Researcher: The target is [ribosomal protein bS18]-alanine N-acetyltransferase from Gammaproteobacteria.

Target sequence: MLRTLYPSDLDQLLTIENAVHVVPWTDTTFKACFQAGYVGWVVEIDKKIAGFIIISITIEECHILNLGVANEYQHQGWGRKLLQHALFHARDHGVGIAYLEVRRSNSRAIALYRKMKFHLVGERKDYYPTVSGHEDALIFAISLHDFK

Starting nanobody, numbered sequentially along the chain: QVQLVETGGGLVQPGGSLRLSCTASGFTSLLYFMNWVRQAPGKGLEWLSGIDILLGYTYYADSVKGRFTISRDNAKNTLYLQMNSLQPDDTAVYFCAKDGRPYSRYVGNLGDFAYWGQGTQVTVSS

In silico complex, binder last:
Amino acid sequence: MLRTLYPSDLDQLLTIENAVHVVPWTDTTFKACFQAGYVGWVVEIDKKIAGFIIISITIEECHILNLGVANEYQHQGWGRKLLQHALFHARDHGVGIAYLEVRRSNSRAIALYRKMKFHLVGERKDYYPTVSGHEDALIFAISLHDFK
Amino acid sequence: QVQLVETGGGLVQPGGSLRLSCTASGFTSLLYFMNWVRQAPGKGLEWLSGIDILLGYTYYADSVKGRFTISRDNAKNTLYLQMNSLQPDDTAVYFCAKDGRPYSRYVGNLGDFAYWGQGTQVTVSS
Repeated sequence: MLRTLYPSDLDQLLTIENAVHVVPWTDTTFKACFQAGYVGWVVEIDKKIAGFIIISITIEECHILNLGVANEYQHQGWGRKLLQHALFHARDHGVGIAYLEVRRSNSRAIALYRKMKFHLVGERKDYYPTVSGHEDALIFAISLHDFK
Repeated sequence: QVQLVETGGGLVQPGGSLRLSCTASGFTSLLYFMNWVRQAPGKGLEWLSGIDILLGYTYYADSVKGRFTISRDNAKNTLYLQMNSLQPDDTAVYFCAKDGRPYSRYVGNLGDFAYWGQGTQVTVSS
């Protein structure tokens, strides 16, 4: 069910990405992540990808870069499961802190992150493009020392 | 060690064009912004443009919108600034600079830039 994300998954990732995100990542962005050696996981149900996560891990920090769940699989806890798996992976590799950025307007994702004990640590004004302009990013962090 | 090296400056006539390059080395991540900043003679620093290296989102100061274009080539670790319709008041030293994620307060905040190149001179003169 949960498995490593591979570059060959790209077409299914783009399908999910284009359906669920306001300004979707391009194929070029995904490929850059693959070339940089960034890691991820998918939830696979009946040979279909239901959701994915991509993270960057350095010696010091983990960054949650993208998290998407296909519309028909939403509200079933898959986003939480993907995020938990990624955070356990980072903790088990000795990383002490994880960061993510989220649109200020994305109330559902923010609620998930707060429920998982992420804390607001900053914001980046006018970071995310919108149809008519830009929107702030909220920056959340979680300590992995106590992560269970 | 992080290094930023600008090239491509020079003398150009009014209305002309110039392309600046900035080669970055020593970075271990794609999670950063690169910026172009200039300093005209006797003036302070002016932020011109920025780009998110991973996502490709671009940002411009009003003073250069429509004339300047920022881009990058991640395979070459190189940032570009294409400058068109140059005028004498574009004369300045041009720097590339890096800010950090997730800690920048807003795009173009000069106080958040931790790494700077040495600059390249652009002179627009008849």

All structures and outcomes discussed here are computed predictions, not assay results.

How does the nanobody fare with arginine in place of Leu55 and serine in place of Arg101?

Modeller: This mutant is superior by the score and becomes the incumbent. In CDR2, Leu55 rests against target Trp25, whereas the longer, polar arginine hydrogen-bonds to target Tyr127 and the Leu65 backbone. Binder Leu54 gains a backbone hydrogen bond to target Thr29. In CDR3, serine gives up only a faint contact with target Arg124. The new bonds may explain the gain, though the two changes come together.

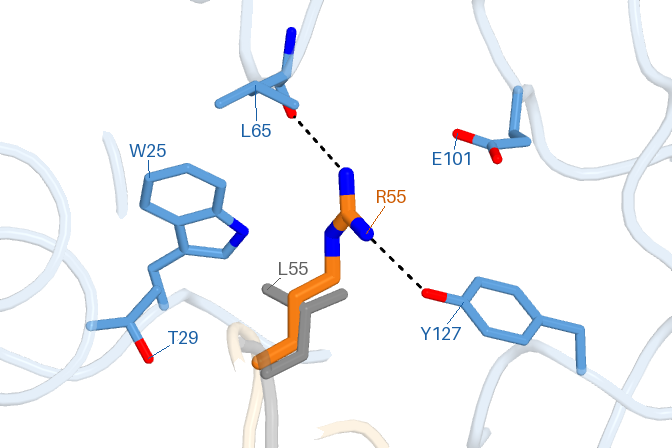
Arginine in place of Leu55 near target Trp25, Leu65 and Tyr127, with the old side chain gray, the new one orange and target residues blue. In every panel, a dashed line is a polar contact in that particular model; a bond that most other predictions lack is treated as absent in the text.

Researcher: What about tryptophan in place of Phe33 and methionine in place of Tyr57?

Modeller: By the score, that is far inferior to the incumbent. Tryptophan in CDR1 still meets target Tyr127, and methionine in CDR2 still meets target Tyr127 and Pro129. Binder Leu54 loses target Cys33, but the contacts hardly explain so large a drop.

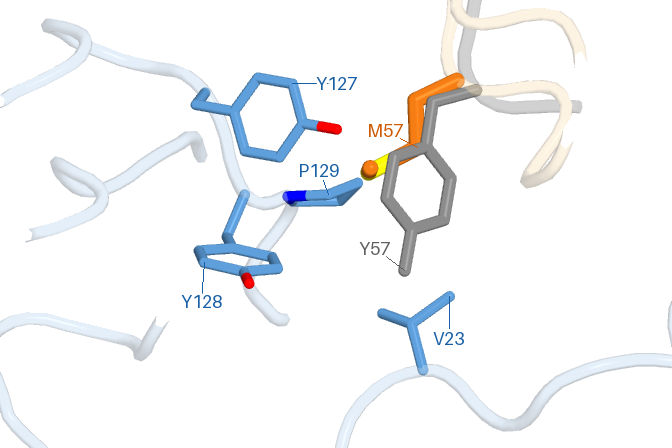
Methionine in place of Tyr57, beside target Tyr127, Tyr128 and Pro129.

Researcher: And valine in place of Leu30, with arginine in place of Tyr59?

Modeller: The mutant is inferior by the score. Valine in CDR1 keeps the backbone hydrogen bond to target Tyr38, and leans on that residue instead of Ala32. In CDR2, Tyr59 bonds to the target's Tyr127 backbone and lies against Tyr127 and His134; arginine bonds only to the target's Asp126 backbone. Binder Asp99 gains a salt bridge to target Arg124, while binder Tyr103 loses target Ile139. Lost ring packing may outweigh the new bridge.

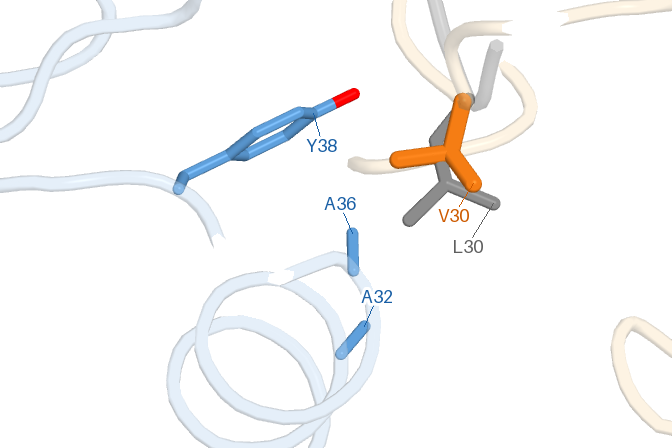
Valine in place of Leu30, with target Ala32, Ala36 and Tyr38.

Researcher: What does threonine in place of Arg55 do alone?

Modeller: It leaves the design inferior by the score. Threonine sits against target Trp25 without arginine's hydrogen bonds to Leu65 and Tyr127, and binder Tyr57 loses its contact with that tyrosine. Polarity alone seems insufficient here, probably because the side chain also needs reach.

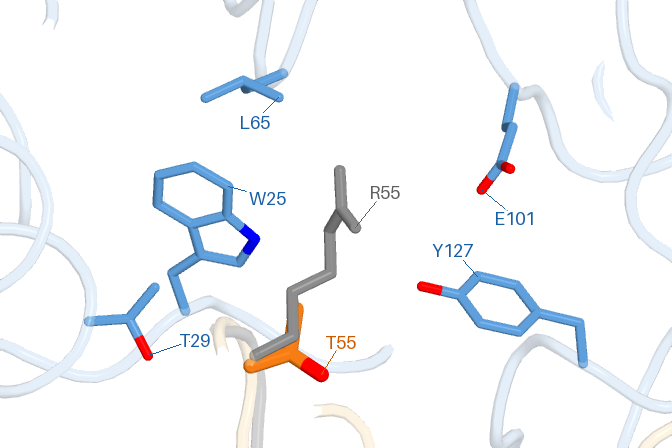
Threonine in place of Arg55, among target Trp25, Leu65 and Tyr127.

Researcher: How about isoleucine in place of Val107, in CDR3?

Modeller: Far superior by the score, this mutant becomes the incumbent. Valine grazes target Lys125, and isoleucine, one carbon larger, brushes Asp126 and Tyr127 too. Binder Arg105 gains a salt bridge with target Glu123. Such light contacts do not explain the size of the gain, so the effect may be indirect, through how the loop sits.

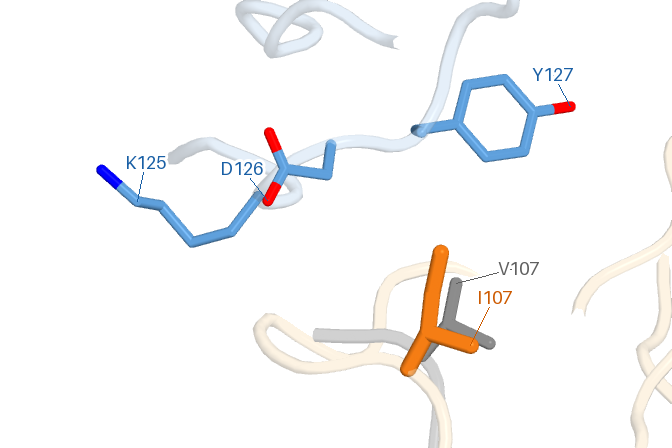
Isoleucine in place of Val107, beside target Lys125, Asp126 and Tyr127.

Researcher: What happens with leucine in place of Asp52?

Modeller: The result is far inferior by the score. Asp52 in CDR2 both touches target Tyr127 and hydrogen-bonds to it. Leucine keeps the touch, but its side chain cannot accept a hydrogen bond. Binder Phe33 and Tyr57 also lose that tyrosine, although Tyr57 picks up target Val23. The aspartate probably helps organize this cluster.

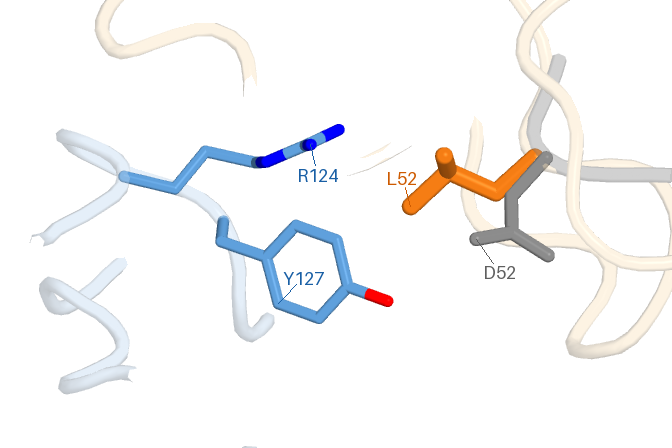
Leucine in place of Asp52, with target Arg124 and Tyr127.

Researcher: Suppose the binder has isoleucine in place of Arg55 and tryptophan in place of Arg105?

Modeller: That pair is far inferior by the score. In this incumbent, Arg55 makes a salt bridge with target Glu101 besides its two hydrogen bonds, and isoleucine trades all three for contact with target Trp25. Tryptophan in CDR3 spreads over target Val121, Gly122, Glu123 and Ile139, keeping the backbone bond to Lys125 but losing the Glu123 bridge. Binder Leu30 and Leu54 also shed some packing. Removing the partners of two target glutamates may be costly, but neither change is isolated.

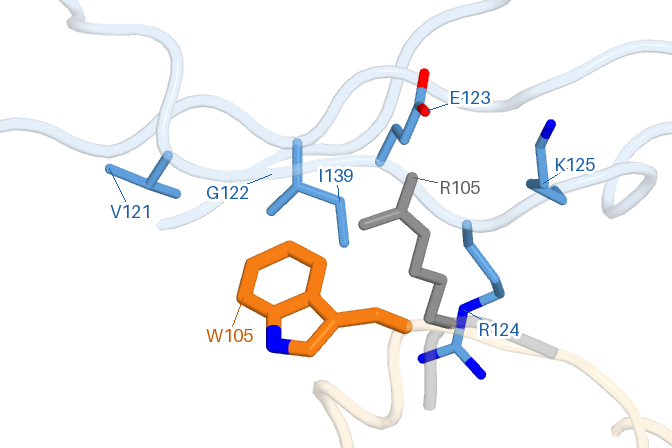
Tryptophan in place of Arg105, near target Val121, Glu123, Lys125 and Ile139.

Researcher: And threonine in place of Arg55 together with isoleucine in place of Tyr57?

Modeller: By the score, it is far inferior. Threonine loses arginine's polar links and only skims target Trp25 and Thr29. Tyr57 spans target Tyr127, Tyr128 and Pro129, whereas isoleucine reaches just the proline. Binder Leu30 and Asp52 lose packing too. Both shorter side chains plausibly loosen the hold of CDR2.

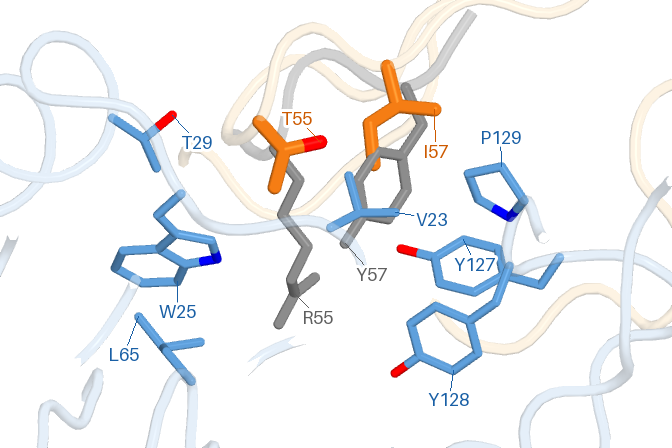
Threonine in place of Arg55 and isoleucine in place of Tyr57, with target Trp25, Tyr127 and Pro129.

Researcher: What of serine in place of Leu31 and valine in place of Asp52?

Modeller: This mutant is far inferior by the score. Leu31 in CDR1 nestles against target His63 and Leu65, which the small serine scarcely reaches. Valine touches target Tyr127 without the hydrogen bond. Binder Phe33 loses that tyrosine, and binder Tyr103 loses target His63. Either the missing hydrophobic bulk or the missing bond could be responsible.

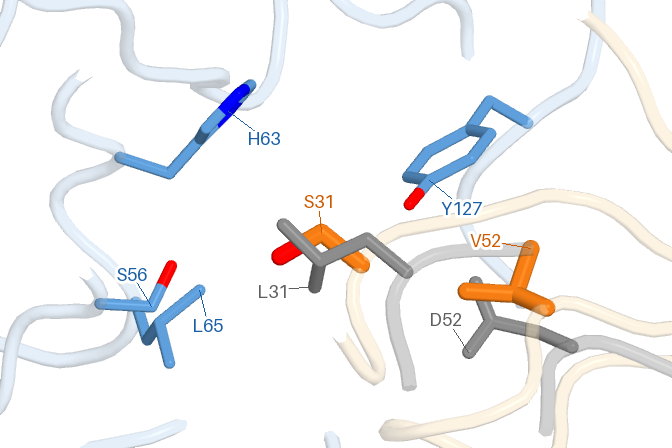
Serine in place of Leu31 and valine in place of Asp52, near target His63, Leu65 and Tyr127.

Researcher: How do tryptophan in place of Phe33 and glutamate in place of Arg55 fare?

Modeller: Together they are far inferior by the score. Tryptophan retains contact with target Tyr127. Glutamate lies against target Trp25 and makes none of arginine's polar links; its negative charge presumably suits a site near target Glu101 poorly. Binder Tyr103 also loses that target glutamate, and binder Ser104 loses its backbone bond to target Arg124.

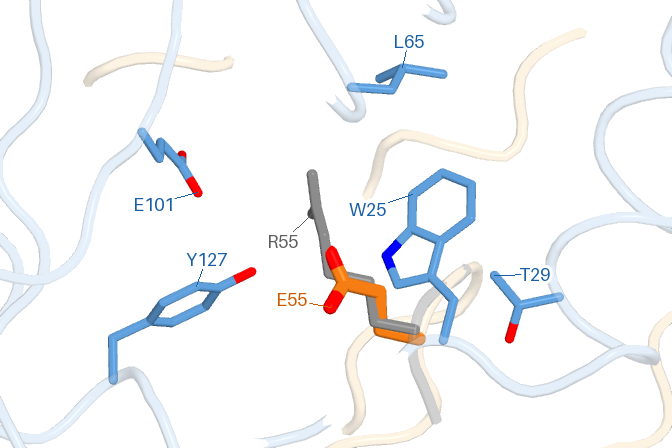
Glutamate in place of Arg55, among target Trp25, Glu101 and Tyr127.

Researcher: What about threonine in place of Asp52 with isoleucine in place of Leu54?

Modeller: It comes out far inferior by the score. In the incumbent, Asp52 bonds to target Tyr127, while Leu54 fits against target Trp25, Thr29 and Leu65. The mutant cannot be placed reliably on the target, so there are no new contacts to explain the result.

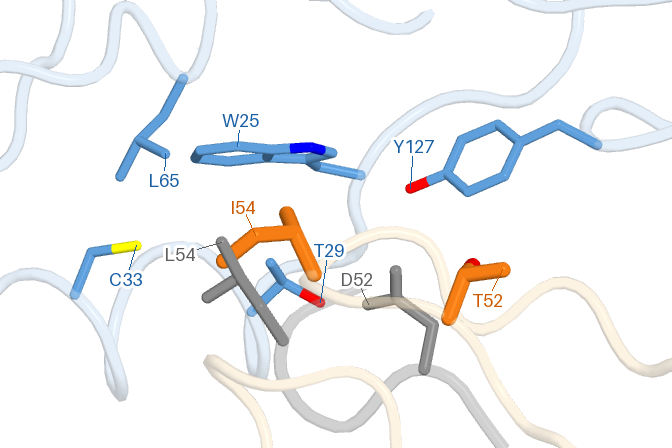
Threonine in place of Asp52 and isoleucine in place of Leu54, with target Trp25, Thr29 and Tyr127.

Researcher: And phenylalanine in place of Tyr59, plus glycine in place of Ser104?

Modeller: The score puts it as far inferior. Phenylalanine touches target Tyr127 but, lacking the hydroxyl, loses the bond to its backbone; the His134 contact goes too. Glycine in CDR3 loses the backbone bond to target Arg124, which binder Phe33 now touches. Binder Arg105 loses its bonds to target Glu123 and Lys125, and binder Tyr106 comes off that lysine. Glycine's flexibility may unsettle the loop, though its share is unknown.

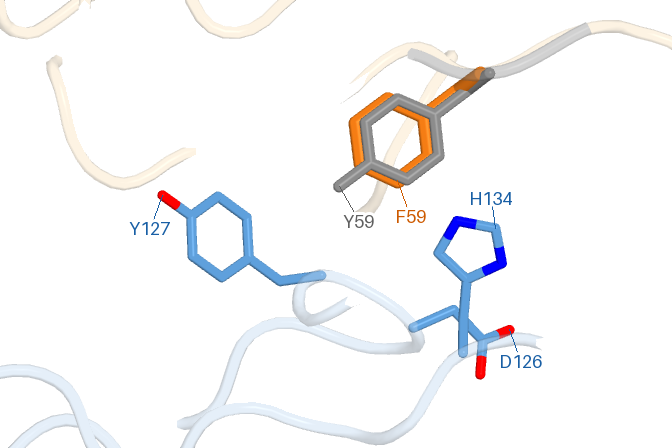
Phenylalanine in place of Tyr59, beside target Asp126, Tyr127 and His134.

Researcher: What does isoleucine in place of Tyr57 do by itself?

Modeller: Alone, it is far inferior by the score. Of target Tyr127, Tyr128 and Pro129, it keeps only the proline. Binder Asp52 loses packing against target Tyr127, and binder Arg55 loses its links to target Leu65 and Glu101. The broad ring appears to support its CDR2 neighbours.

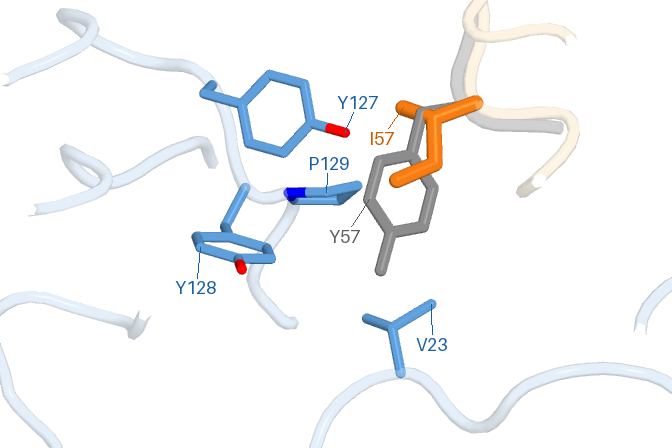
Isoleucine in place of Tyr57, with target Tyr127, Tyr128 and Pro129.

Researcher: In CDR3, how about leucine in place of Tyr103 and aspartate in place of Tyr106?

Modeller: That mutant is inferior by the score. Tyr103 hydrogen-bonds to target His63 and contacts it along with Tyr99, Glu101 and Ile139; leucine retains only Tyr99. Aspartate hardly meets target Lys125, where Tyr106 rests, despite their opposite charges. Binder Arg55 and Arg105 lose their salt bridges, and Arg105 its backbone bond. The rings probably supply surface that the smaller residues cannot.

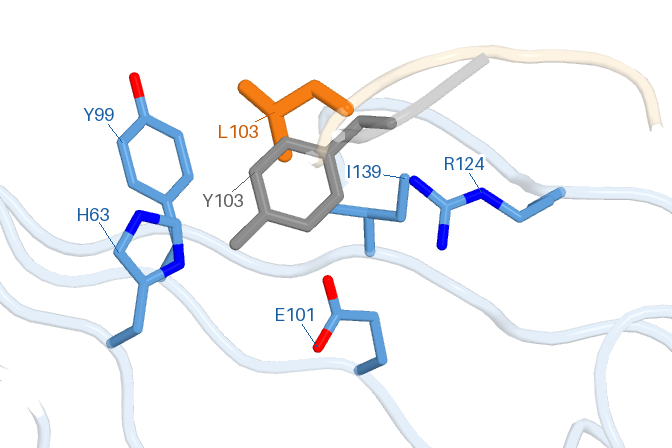
Leucine in place of Tyr103, among target His63, Tyr99, Glu101 and Ile139.

Researcher: What happens with glycine in place of Tyr57?

Modeller: By the score, the design is far inferior. With no side chain, the position holds no lasting contact with the target's Tyr127 to Pro129 stretch. Binder Asp52 loses its hydrogen bond, and binder Leu30 its packing against target Ala36 and Tyr38. Binder Ile107 settles against target Tyr127, apparently without compensating.

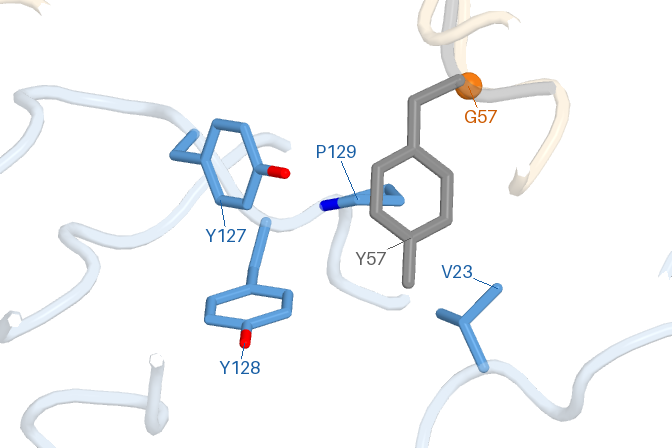
Glycine in place of Tyr57, near target Tyr127, Tyr128 and Pro129.

Researcher: And isoleucine in place of Phe33 with tyrosine in place of Arg105?

Modeller: This pair is superior by the score, and both changes enter the incumbent. Isoleucine leaves target Tyr127 and just brushes Arg124. Tyrosine keeps the packing against target Glu123 and Lys125 and the backbone-to-backbone bond with that lysine, but gives up the salt bridge. The bridge thus seems dispensable here. The contacts do not explain the gain, and neither change can claim it alone.

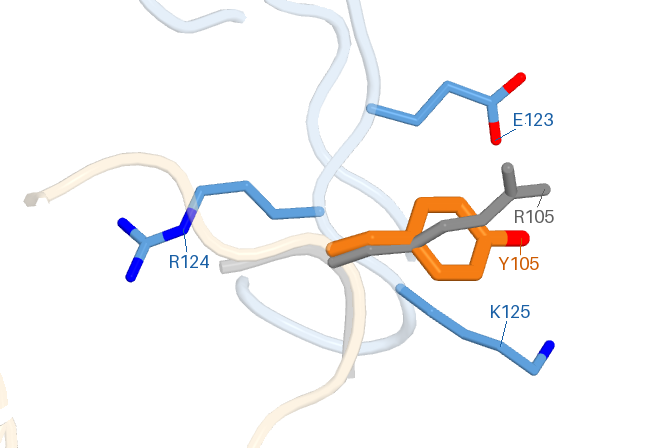
Tyrosine in place of Arg105, beside target Glu123, Arg124 and Lys125.

Researcher: How does valine in place of Tyr57 compare?

Modeller: It is far inferior by the score. Valine holds target Pro129 but misses Tyr127 and Tyr128. Binder Pro102 gains contact with target His63, yet binder Tyr103 loses its bond there, and binder Asp52 and Tyr105 lose packing. A short, branched side chain seems unable to cover this target loop.

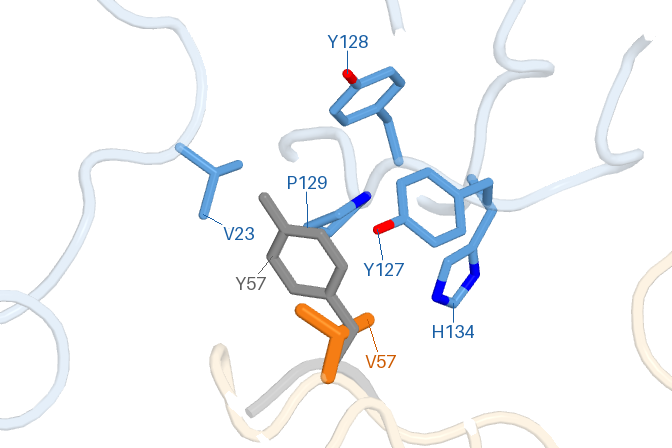
Valine in place of Tyr57, with target Tyr127, Tyr128 and Pro129.

Researcher: What about tyrosine in place of Pro102?

Modeller: The mutant is inferior by the score. Tyrosine keeps proline's backbone bond to target Arg124, adds packing there and hydrogen-bonds to target Tyr127. However, binder Ser104 loses its own bond to that arginine, and binder Tyr105 comes off target Glu123. Proline's rigidity may do more for CDR3 than the added contacts.

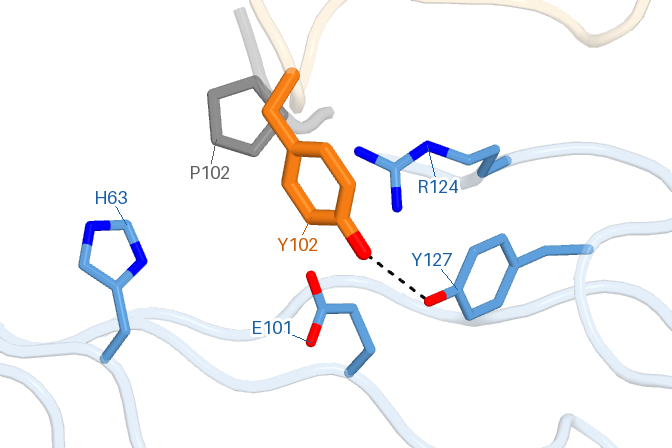
Tyrosine in place of Pro102, near target Arg124 and Tyr127.

Researcher: Which design is best overall?

Modeller: The one carrying isoleucine in place of Phe33, arginine in place of Leu55, serine in place of Arg101, tyrosine in place of Arg105 and isoleucine in place of Val107. It is far superior to the start by the score, and its interface is predicted with confidence.

Its sequence: QVQLVETGGGLVQPGGSLRLSCTASGFTSLLYIMNWVRQAPGKGLEWLSGIDILRGYTYYADSVKGRFTISRDNAKNTLYLQMNSLQPDDTAVYFCAKDGSPYSYYIGNLGDFAYWGQGTQVTVSS

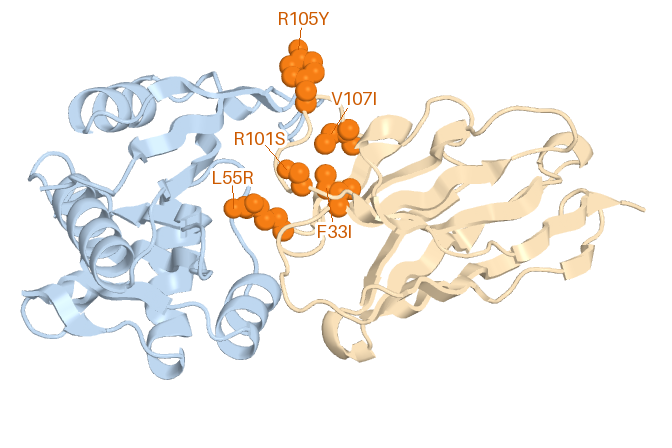
The whole final complex, with the target pale blue, the binder pale orange and side chains that differ from the start as orange spheres.

Researcher: What does this target want from a binder?

Modeller: The predictions favor a CDR2 gathered around target Tyr127. Single changes support a hydrogen-bonding aspartate at binder position 52, a long, positive arginine at 55 reaching target Glu101 and the Leu65 backbone, and a tyrosine at 57 covering target Tyr127 to Pro129. In CDR3, they support proline at 102 and isoleucine at 107.

Paired changes give less certain support to binder leucines at 30, 31 and 54 for hydrophobic packing, tyrosines at 59 and 103 for both packing and hydrogen bonds, and Tyr106 against target Lys125. Binder Ser104 and Tyr105 supply backbone bonds to target Arg124 and Lys125, and position 105 need not be charged.

The predictions disfavor a hydrophobic residue at 52, a shorter or acidic one at 55, and loss of the ring at 57. They also caution against adding contacts at one position when its neighbours lose theirs.